# Minibinder variants against bacterial acylphosphatase

The target is a bacterial acylphosphatase.

Target sequence: MKRAEIIVNGLVQGVGFRYYVLRHAQKLGLKGYVKNLFSGEVLTVVEGEEYKIEELFNLIKIGPPMSDVKNAFIKWFEPKNEFTKFEIRY

Starting binder sequence: SEGKRLVELIKTDPEKGAEEFIKYAEGVTDPDILRDLLKELLKFIKEIDAQPNISDEEFELNLKYLYNAGKAMRKVAKKLGGPEAEEIANKGF

Predicted structure:
């Protein structure tokens, strides 16, 4: 069990990015949330198996077809076990 | 409502439906109508988000819906203006 926070910038809002992250996180069995930040970035907070979080991060770096991910950052934390599902937050 | 009709056009053909949505919105000056258009677009976006057990083909189609509904939402929000319009549009992106 690990926890990570992932931030992407670029053309990442208004292109279905949160929906893309939701689908992949759910298929990987990961828990947490994804949201748009006022900065124009997209934040993903996720808990689960480390290798599945790494797979999600690789998918996030690609993004949906209409996106253009310029930079992607990941930070690792101690898990809090605070999530029961993966969801879009506003 | 016109918002509901125009969303149905997006469901039929995402690109042409969004063009028709935007063309209609360009002629609207009534802010209550503009708010209704944003509400219907957000409703559609949330319905896509809530779909269970979708195929990879359905997922790819949904990305087209979200992109085109997002374009329409940005145009309507820009015309309506103000922080409330921006907040509603951000919920849909």
């Amino acid at each position: 069990m690990k926890r990570a926070e992932i931030i992407v910038n670029g053309l990442v809002q208004g292109v279905g990015f949160r929906y893309y992250v939701l689908r992949h996180a759910q298929k990987l069995g990961l828990k947490g949330y994804v949201k748009n930040l006022f900065s124009g970035e997209v934040l993903t907070v996720v808990e689960g198996e480390e290798y599945k979080i790494e797979e999600l991060f690789n998918l996030i770096k690609i993004g949906p077809p209409m996106s253009d991910v310029k930079n992607a950052f990941i930070k690792w934390f101690e898990p809090k076990n605070e999530f029961t599902k993966f969801e879009i937050r506003y | 409502s016109e918002g509901k009709r125009l969303v149905e056009l997006i469901k039929t053909d995402p690109e042409k439906g969004a063009e028709e949505f935007i063309k209609y919105a360009e002629g609207v000056t009534d802010p209550d109508i503009l708010r209704d258009l944003l509400k219907e677009l957000l409703k559609f976006i949330k319905e896509i988000d809530a779909q269970p057990n979708i195929s990879d083909e359905e997922f790819e189609l949904n990305l087209k819906y979200l992109y085109n509904a997002g374009k329409a939402m940005r145009k309507v929000a820009k015309k309506l203006g103000g922080p409330e319009a921006e907040e509603i549009a951000n919920k849909g992106f």

All structures and binding outcomes described here are predicted by computation, and none comes from an experiment.

## Design 1: L63M

The replacement L63M, in helix 4 of the binder, underperforms the starting sequence in silico. Leu63 rests against the target's Pro64, whereas the methionine variant cannot be placed on the target with confidence. A branched leucine may fit the proline ring better than a longer, more flexible chain, though there are no reliable new contacts to confirm this. The starting binder remains the parent sequence.

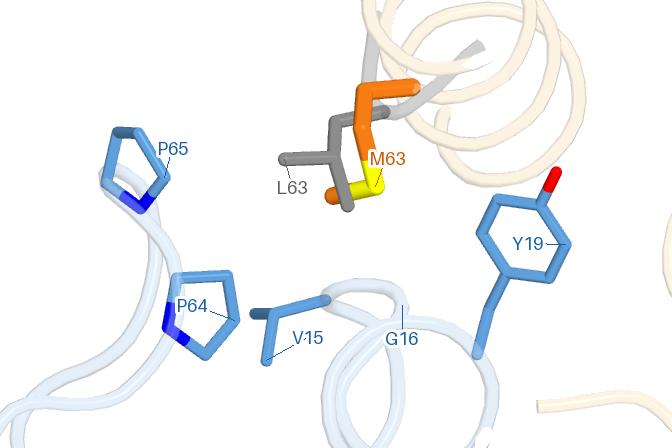
L63M beside target Val15, Gly16, Tyr19, Pro64 and Pro65, with the old side chain in gray, the new one in orange and target residues in blue. Each close-up shows one of several predicted models, with close polar atoms joined by dashes; some don't hold up in repeat predictions, and the text doesn't count them.

## Design 2: F93R

At the binder's C-terminus, F93R is predicted to be tolerated, with no clear gain. Phe93 lies against target Gly14 and makes a backbone hydrogen bond to Arg18. Arg93 instead contacts the target's Gln13 and Gly14 and hydrogen-bonds to Gln13, while its backbone bonds to Asn36 and to the Gly14 backbone. The more polar arrangement appears to be an even trade, and the parent sequence keeps Phe93.

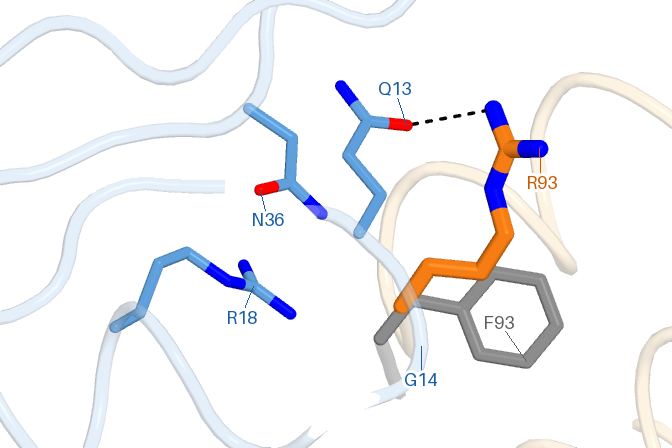
F93R with target Gln13, Gly14, Arg18 and Asn36.

## Design 3: G92Q and F93L

Together, G92Q and F93L outperform the parent sequence in silico. Gly92, at the end of binder helix 5, only grazes target Arg18, whereas Gln92 makes a backbone hydrogen bond to it and leans on target Tyr90. Leu93 exchanges the phenylalanine's contacts for a main-chain hydrogen bond with the backbone of target Gly14.

The binder's tail may be better seated as a result, but this design cannot show which replacement is responsible. Both are carried forward.

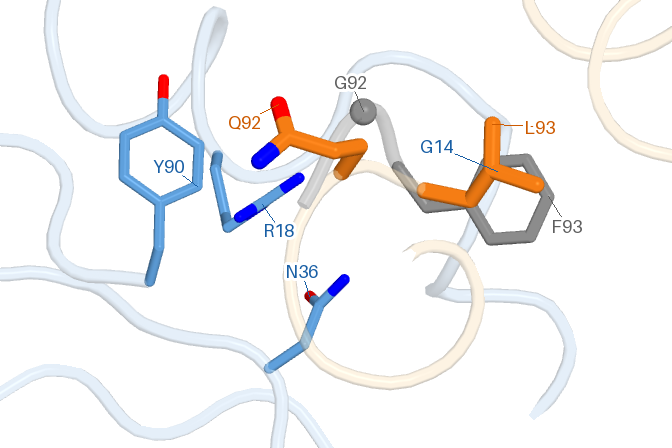
G92Q and F93L near target Gly14, Arg18, Asn36 and Tyr90.

## Design 4: L66V

L66V, in helix 4, is predicted to be damaging. Both leucine and valine touch target Tyr19, but in the variant the binder's Leu63 loses its contact with target Pro64. Valine is shorter and less favorable in a helix, so it may alter how this stretch sits against the target. Leu66 stays.

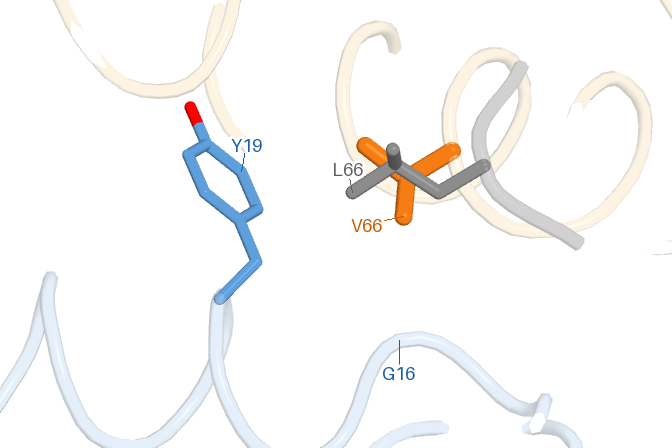
L66V opposite target Gly16 and Tyr19.

## Design 5: Q51W

With Q51W, in the loop between helices 3 and 4, the design underperforms in silico. Gln51 has only a marginal contact with target Tyr19, and the tryptophan reaches target Arg23. Elsewhere, binder Ile54 stops packing against Arg23, binder Ile48 comes away from Tyr19, and binder Asn62 loses its hydrogen bond to that tyrosine. The bulky indole seems to gain its contact at its neighbors' expense, and it is not retained.

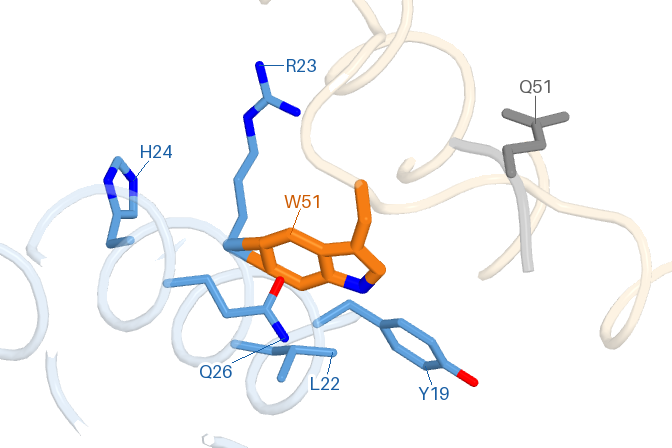
Q51W, with the old binder laid onto the new pose, near target Tyr19, Leu22, Arg23, His24 and Gln26.

## Design 6: Q92Y

Q92Y performs on a par with the parent sequence in silico. Tyrosine, like glutamine, sits against target Tyr90 and bonds to target Arg18 through its backbone. That bond needs no particular side chain, which may be why an aromatic ring adds little. The parent sequence is unchanged.

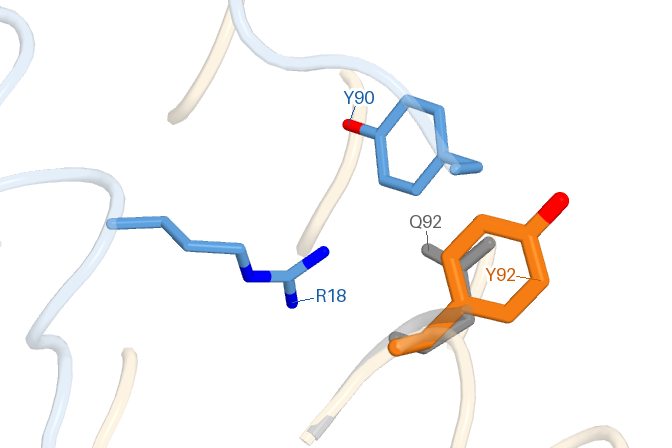
Q92Y alongside target Arg18 and Tyr90.

## Design 7: N90L and L93K

The combination of N90L and L93K is predicted to be damaging. In helix 5, Asn90 only brushes target Asn36, and Leu90 stays at the fringe of Asn36 and Phe38. Lys93 loses the backbone hydrogen bond that Leu93 makes with target Gly14, leaving faint contacts with Gly14 and Asn36. A loosened C-terminus is a plausible cause, although either replacement could bring that about. Neither is kept.

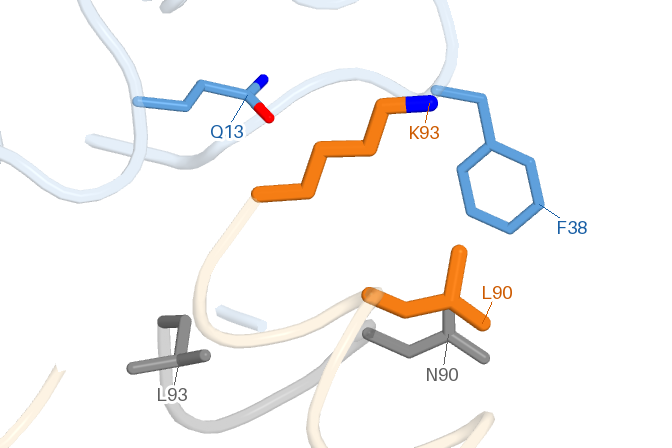
N90L and L93K, with the old binder laid onto the new pose, near target Gln13 and Phe38.

## Design 8: F59W

In helix 4, F59W underperforms by a wide margin in silico. Phe59 nestles among Tyr19, Tyr20 and Arg23 on the target's helix, while the tryptophan variant yields no dependable binding arrangement. The site may have room for a phenyl ring but not for the larger indole, an inference that rests on the old contacts alone. The parent sequence keeps Phe59.

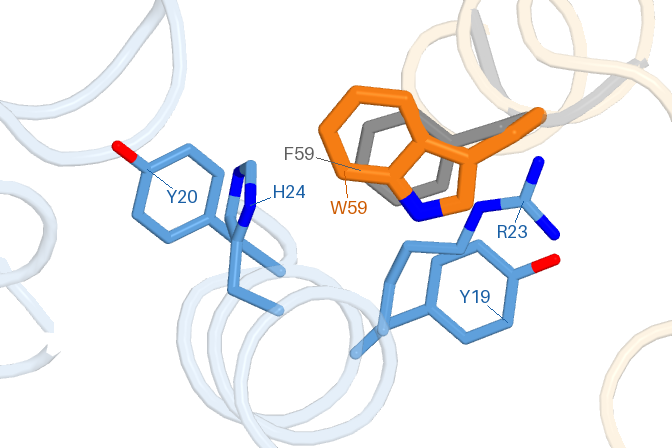
F59W among target Tyr19, Tyr20, Arg23 and His24.

## Design 9: I54V

I54V, in the loop before helix 4, is predicted to be strongly advantageous. Valine keeps the backbone hydrogen bond to target Arg23 but gives up isoleucine's packing against it, and binder Ser55 loses its own backbone bond to that arginine. In return, the backbone of binder Gln51 bonds to target Tyr19, and binder Pro52 settles against target Leu22 while making a backbone bond to Arg23.

Removing a single methyl group seems to let the preceding part of the loop lie closer to the target's helix. This design becomes the parent sequence.

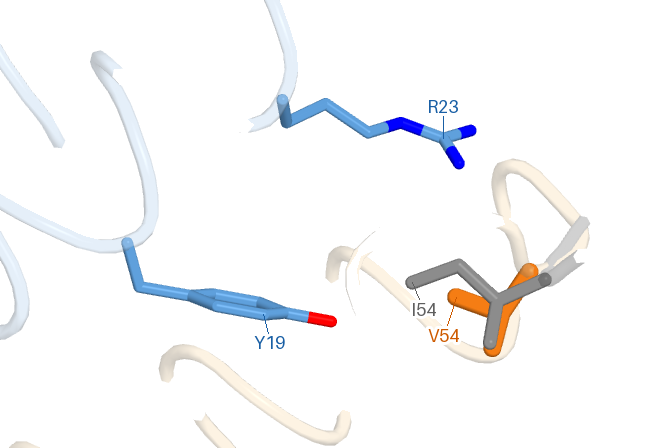
I54V beside target Tyr19 and Arg23.

## Design 10: Q92G

Restoring glycine with Q92G outperforms the parent sequence in silico. The backbone hydrogen bond to target Arg18 survives without the side chain. Binder Lys91 now meets target Tyr90, Leu93 meets target Gln13, and binder Arg74 hydrogen-bonds to the Gln13 backbone, although Pro52 loses a contact with target Gln26.

Glycine's small size and conformational freedom may help its neighbors settle, and it is carried forward. The result also hints that F93L was the useful part of design 3, though Val54 has since changed the background.

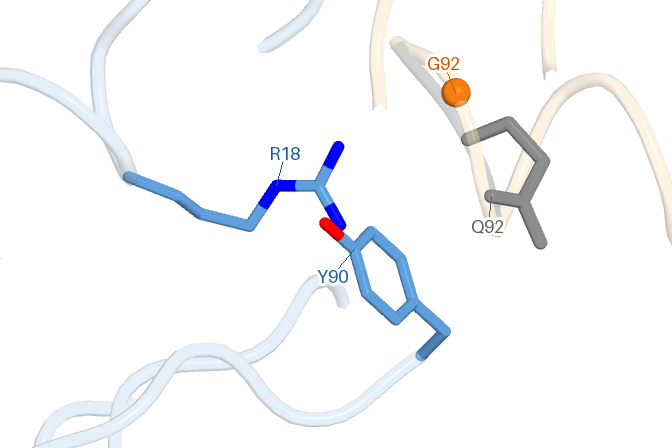
Q92G with target Arg18 and Tyr90.

## Design 11: I48Y and Q51N

Pairing I48Y in helix 3 with Q51N in the following loop gives a design that underperforms in silico. Both positions still engage target Tyr19, the first by packing and the second through its backbone. Binder Pro52 gains packing against target Arg23, but the salt bridge from binder Asp56 to target Lys27 disappears. That loss may explain the decline, which cannot be assigned to either replacement alone. Both are dropped.

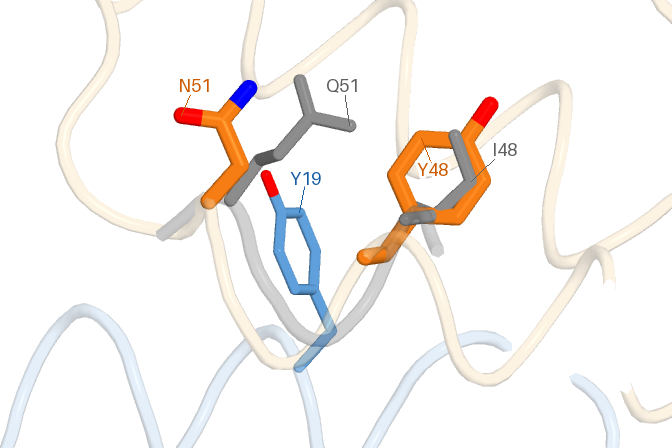
I48Y and Q51N around target Tyr19.

## Design 12: S55A

The loop replacement S55A is predicted to be neutral. Serine and alanine each make only glancing contact with target Arg23, so the hydroxyl appears to contribute little to the interface. Ser55 remains in the parent sequence.

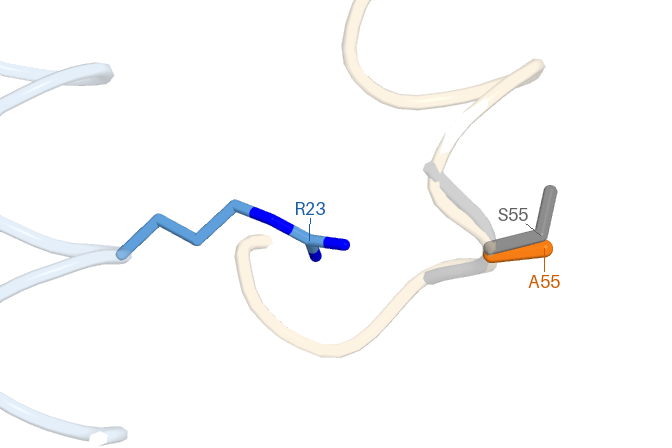
S55A near target Arg23.

## Design 13: K46F

K46F, in helix 3, roughly matches the parent sequence in silico. Lysine and phenylalanine both lie against target Tyr90. The hydrocarbon portion of lysine probably supplies all the surface this contact needs, leaving little for a ring to add. The replacement is not adopted.

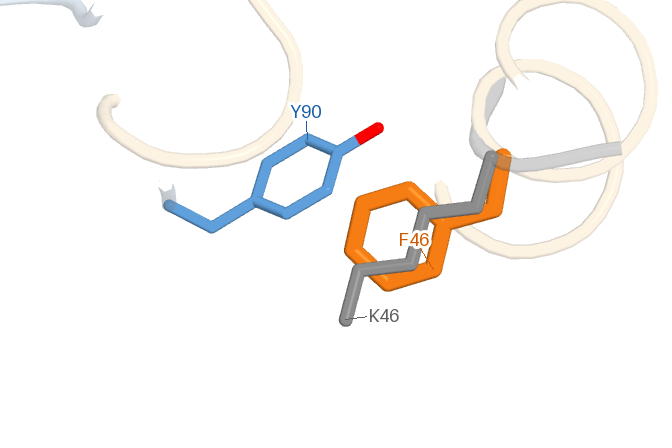
K46F next to target Tyr90.

## Design 14: K46V and Y67A

K46V and Y67A are predicted to be tolerated together. Val46 still reaches target Tyr90, and Ala67 in helix 4 maintains the tyrosine's contacts with target Val15 and Met66. This suggests that the atoms nearest the backbone do much of the work, although opposing effects of the two replacements cannot be excluded. The parent sequence stands.

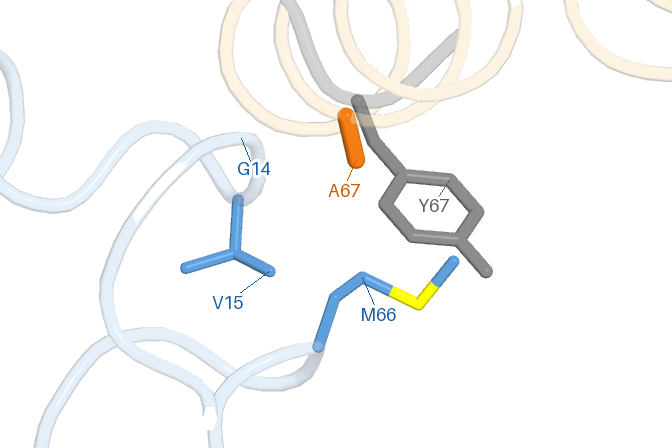
Y67A facing target Gly14, Val15 and Met66.

## Design 15: E87V

In helix 5, E87V makes no appreciable difference in silico. Glutamate scarcely reaches target Phe38, and the same is true of valine. A hydrophobic side chain presumably gains little when it is too distant to bury itself against the ring. Glu87 is retained.

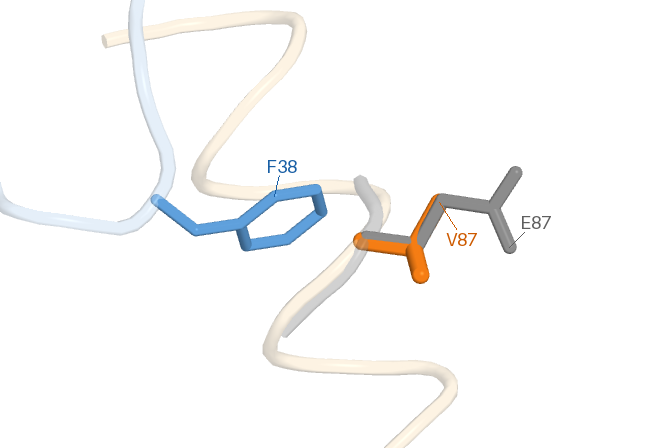
E87V and target Phe38.

## Design 16: Y67L

Y67L is predicted to be tolerated but brings no advantage. Leucine covers target Val15 and Met66, as tyrosine does. These nonpolar partners seem to require neither an aromatic ring nor a hydroxyl, in line with the alanine in design 14. The parent sequence keeps Tyr67.

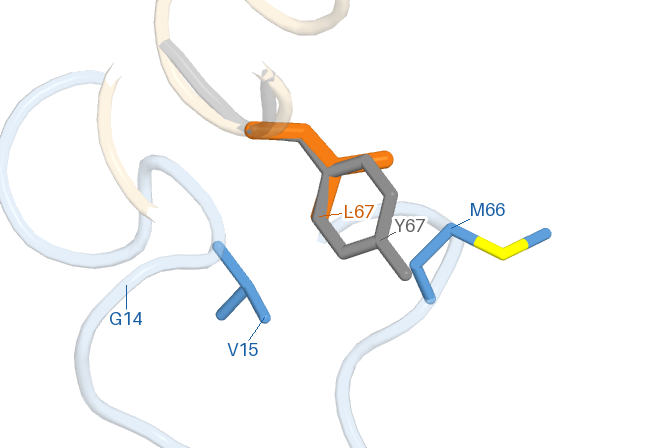
Y67L beside target Gly14, Val15 and Met66.

## Design 17: N90Q

With N90Q, the design is level with the parent sequence in silico. In this background, Asn90 makes a backbone hydrogen bond to target Asn36 and rests on Phe38. The longer glutamine preserves both and adds hydrogen bonds to the backbones of target Asn36 and Leu37. These bring no evident benefit, perhaps because they only replace bonds to water, and Asn90 stays.

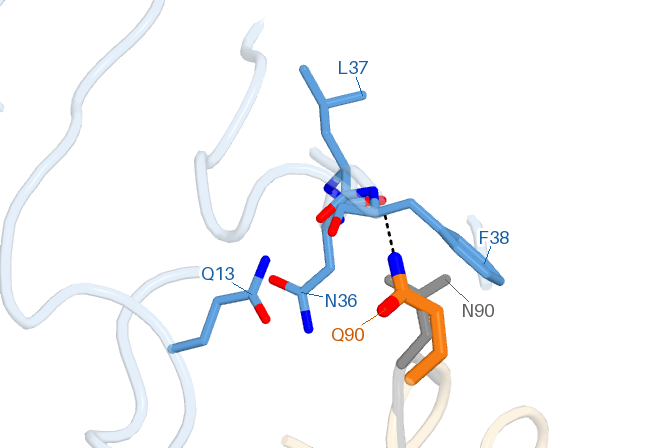
N90Q with target Gln13, Asn36, Leu37 and Phe38.

## Design 18: L66F

L66F is predicted to be severely damaging. Phenylalanine contacts target Gly16 and Tyr19, as leucine does, but the wider interface changes. Binder Lys46 and Lys91 both leave target Tyr90, and binder Asn90 leaves target Phe38. A new contact from Pro52 to target Gln26 and a backbone bond from Leu93 to target Arg18 do not compensate.

The larger ring may act as a wedge that tilts the binder. Since valine also underperforms here, the site appears to select for leucine's size and shape, and Leu66 is kept.

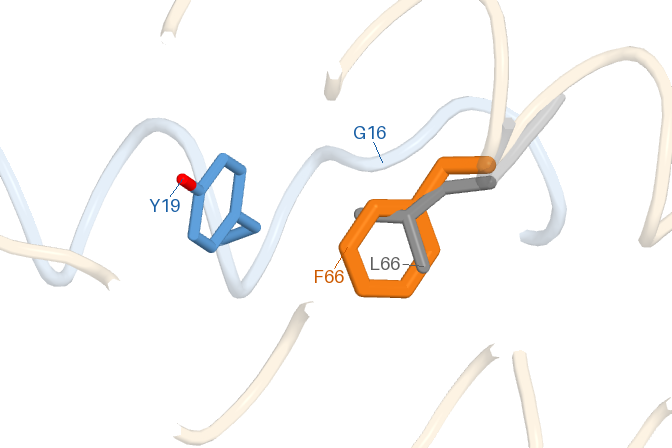
L66F opposite target Gly16 and Tyr19.

## Design 19: Y67F

Y67F performs much like the parent sequence in silico. The ring still lies against target Val15 and Met66 without its hydroxyl, and binder Pro52 picks up packing against target Arg23 to no clear effect. Simple nonpolar contact again seems sufficient at position 67. The replacement is not carried forward.

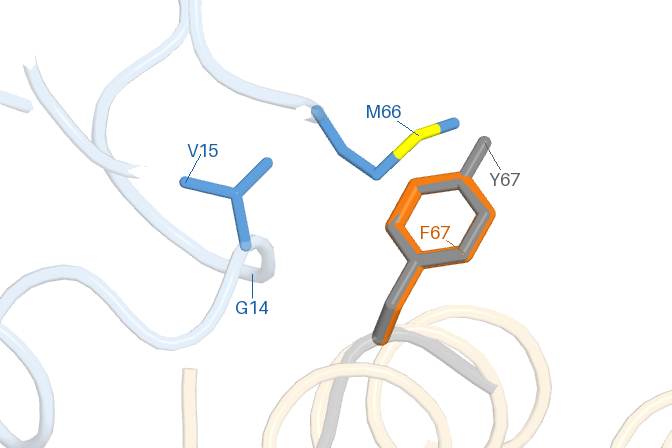
Y67F near target Gly14, Val15 and Met66.

## The best predicted design

Design 10 is the best of the series. It far outperforms the starting binder in silico, and its interface is predicted with confidence. Because position 92 returns to glycine, it differs from the start only by I54V and F93L.

Final binder sequence: SEGKRLVELIKTDPEKGAEEFIKYAEGVTDPDILRDLLKELLKFIKEIDAQPNVSDEEFELNLKYLYNAGKAMRKVAKKLGGPEAEEIANKGL

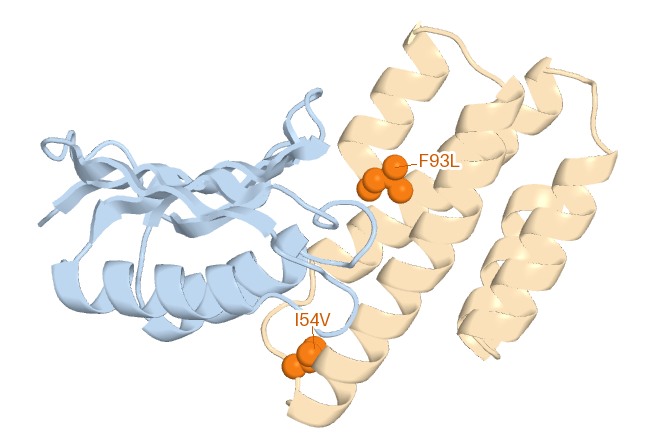
The whole final complex, with the target in pale blue, the binder in pale orange and the side chains that differ from the start as orange spheres.

## What this target wants from a binder

The predictions favor a closely fitted hydrophobic face on binder helix 4. Phe59 sits among target Tyr19, Tyr20 and Arg23, Leu63 meets Gly16 and Pro64, and Leu66 meets Gly16 and Tyr19. Shape appears to matter as much as hydrophobicity, with a phenyl ring preferred at 59 and leucine at both 63 and 66. Around this core, binder Ile48 and Asn62 engage target Tyr19, and the acidic Asp56 pairs with target Arg23 and Lys27.

On either side, the models favor compact residues that allow backbone hydrogen bonds. Valine at 54 goes with a binder loop that bonds to target Tyr19 and Arg23. Glycine at 92 and leucine at 93 go with a tail that bonds to target Arg18 and Gly14. Binder positions 46 and 67 accept varied side chains that offer some nonpolar surface, and the replacements tried at 55 and 87, at the edge of the interface, change little.

The predictions argue most strongly against larger rings in the core, namely tryptophan at 59 and phenylalanine at 66. They also disfavor methionine at 63, valine at 66, tryptophan at 51, and changes that cost the salt bridge to target Lys27 or the backbone bond to target Gly14. An added contact is not enough for a predicted gain, so each replacement is best judged by its effect on the whole interface.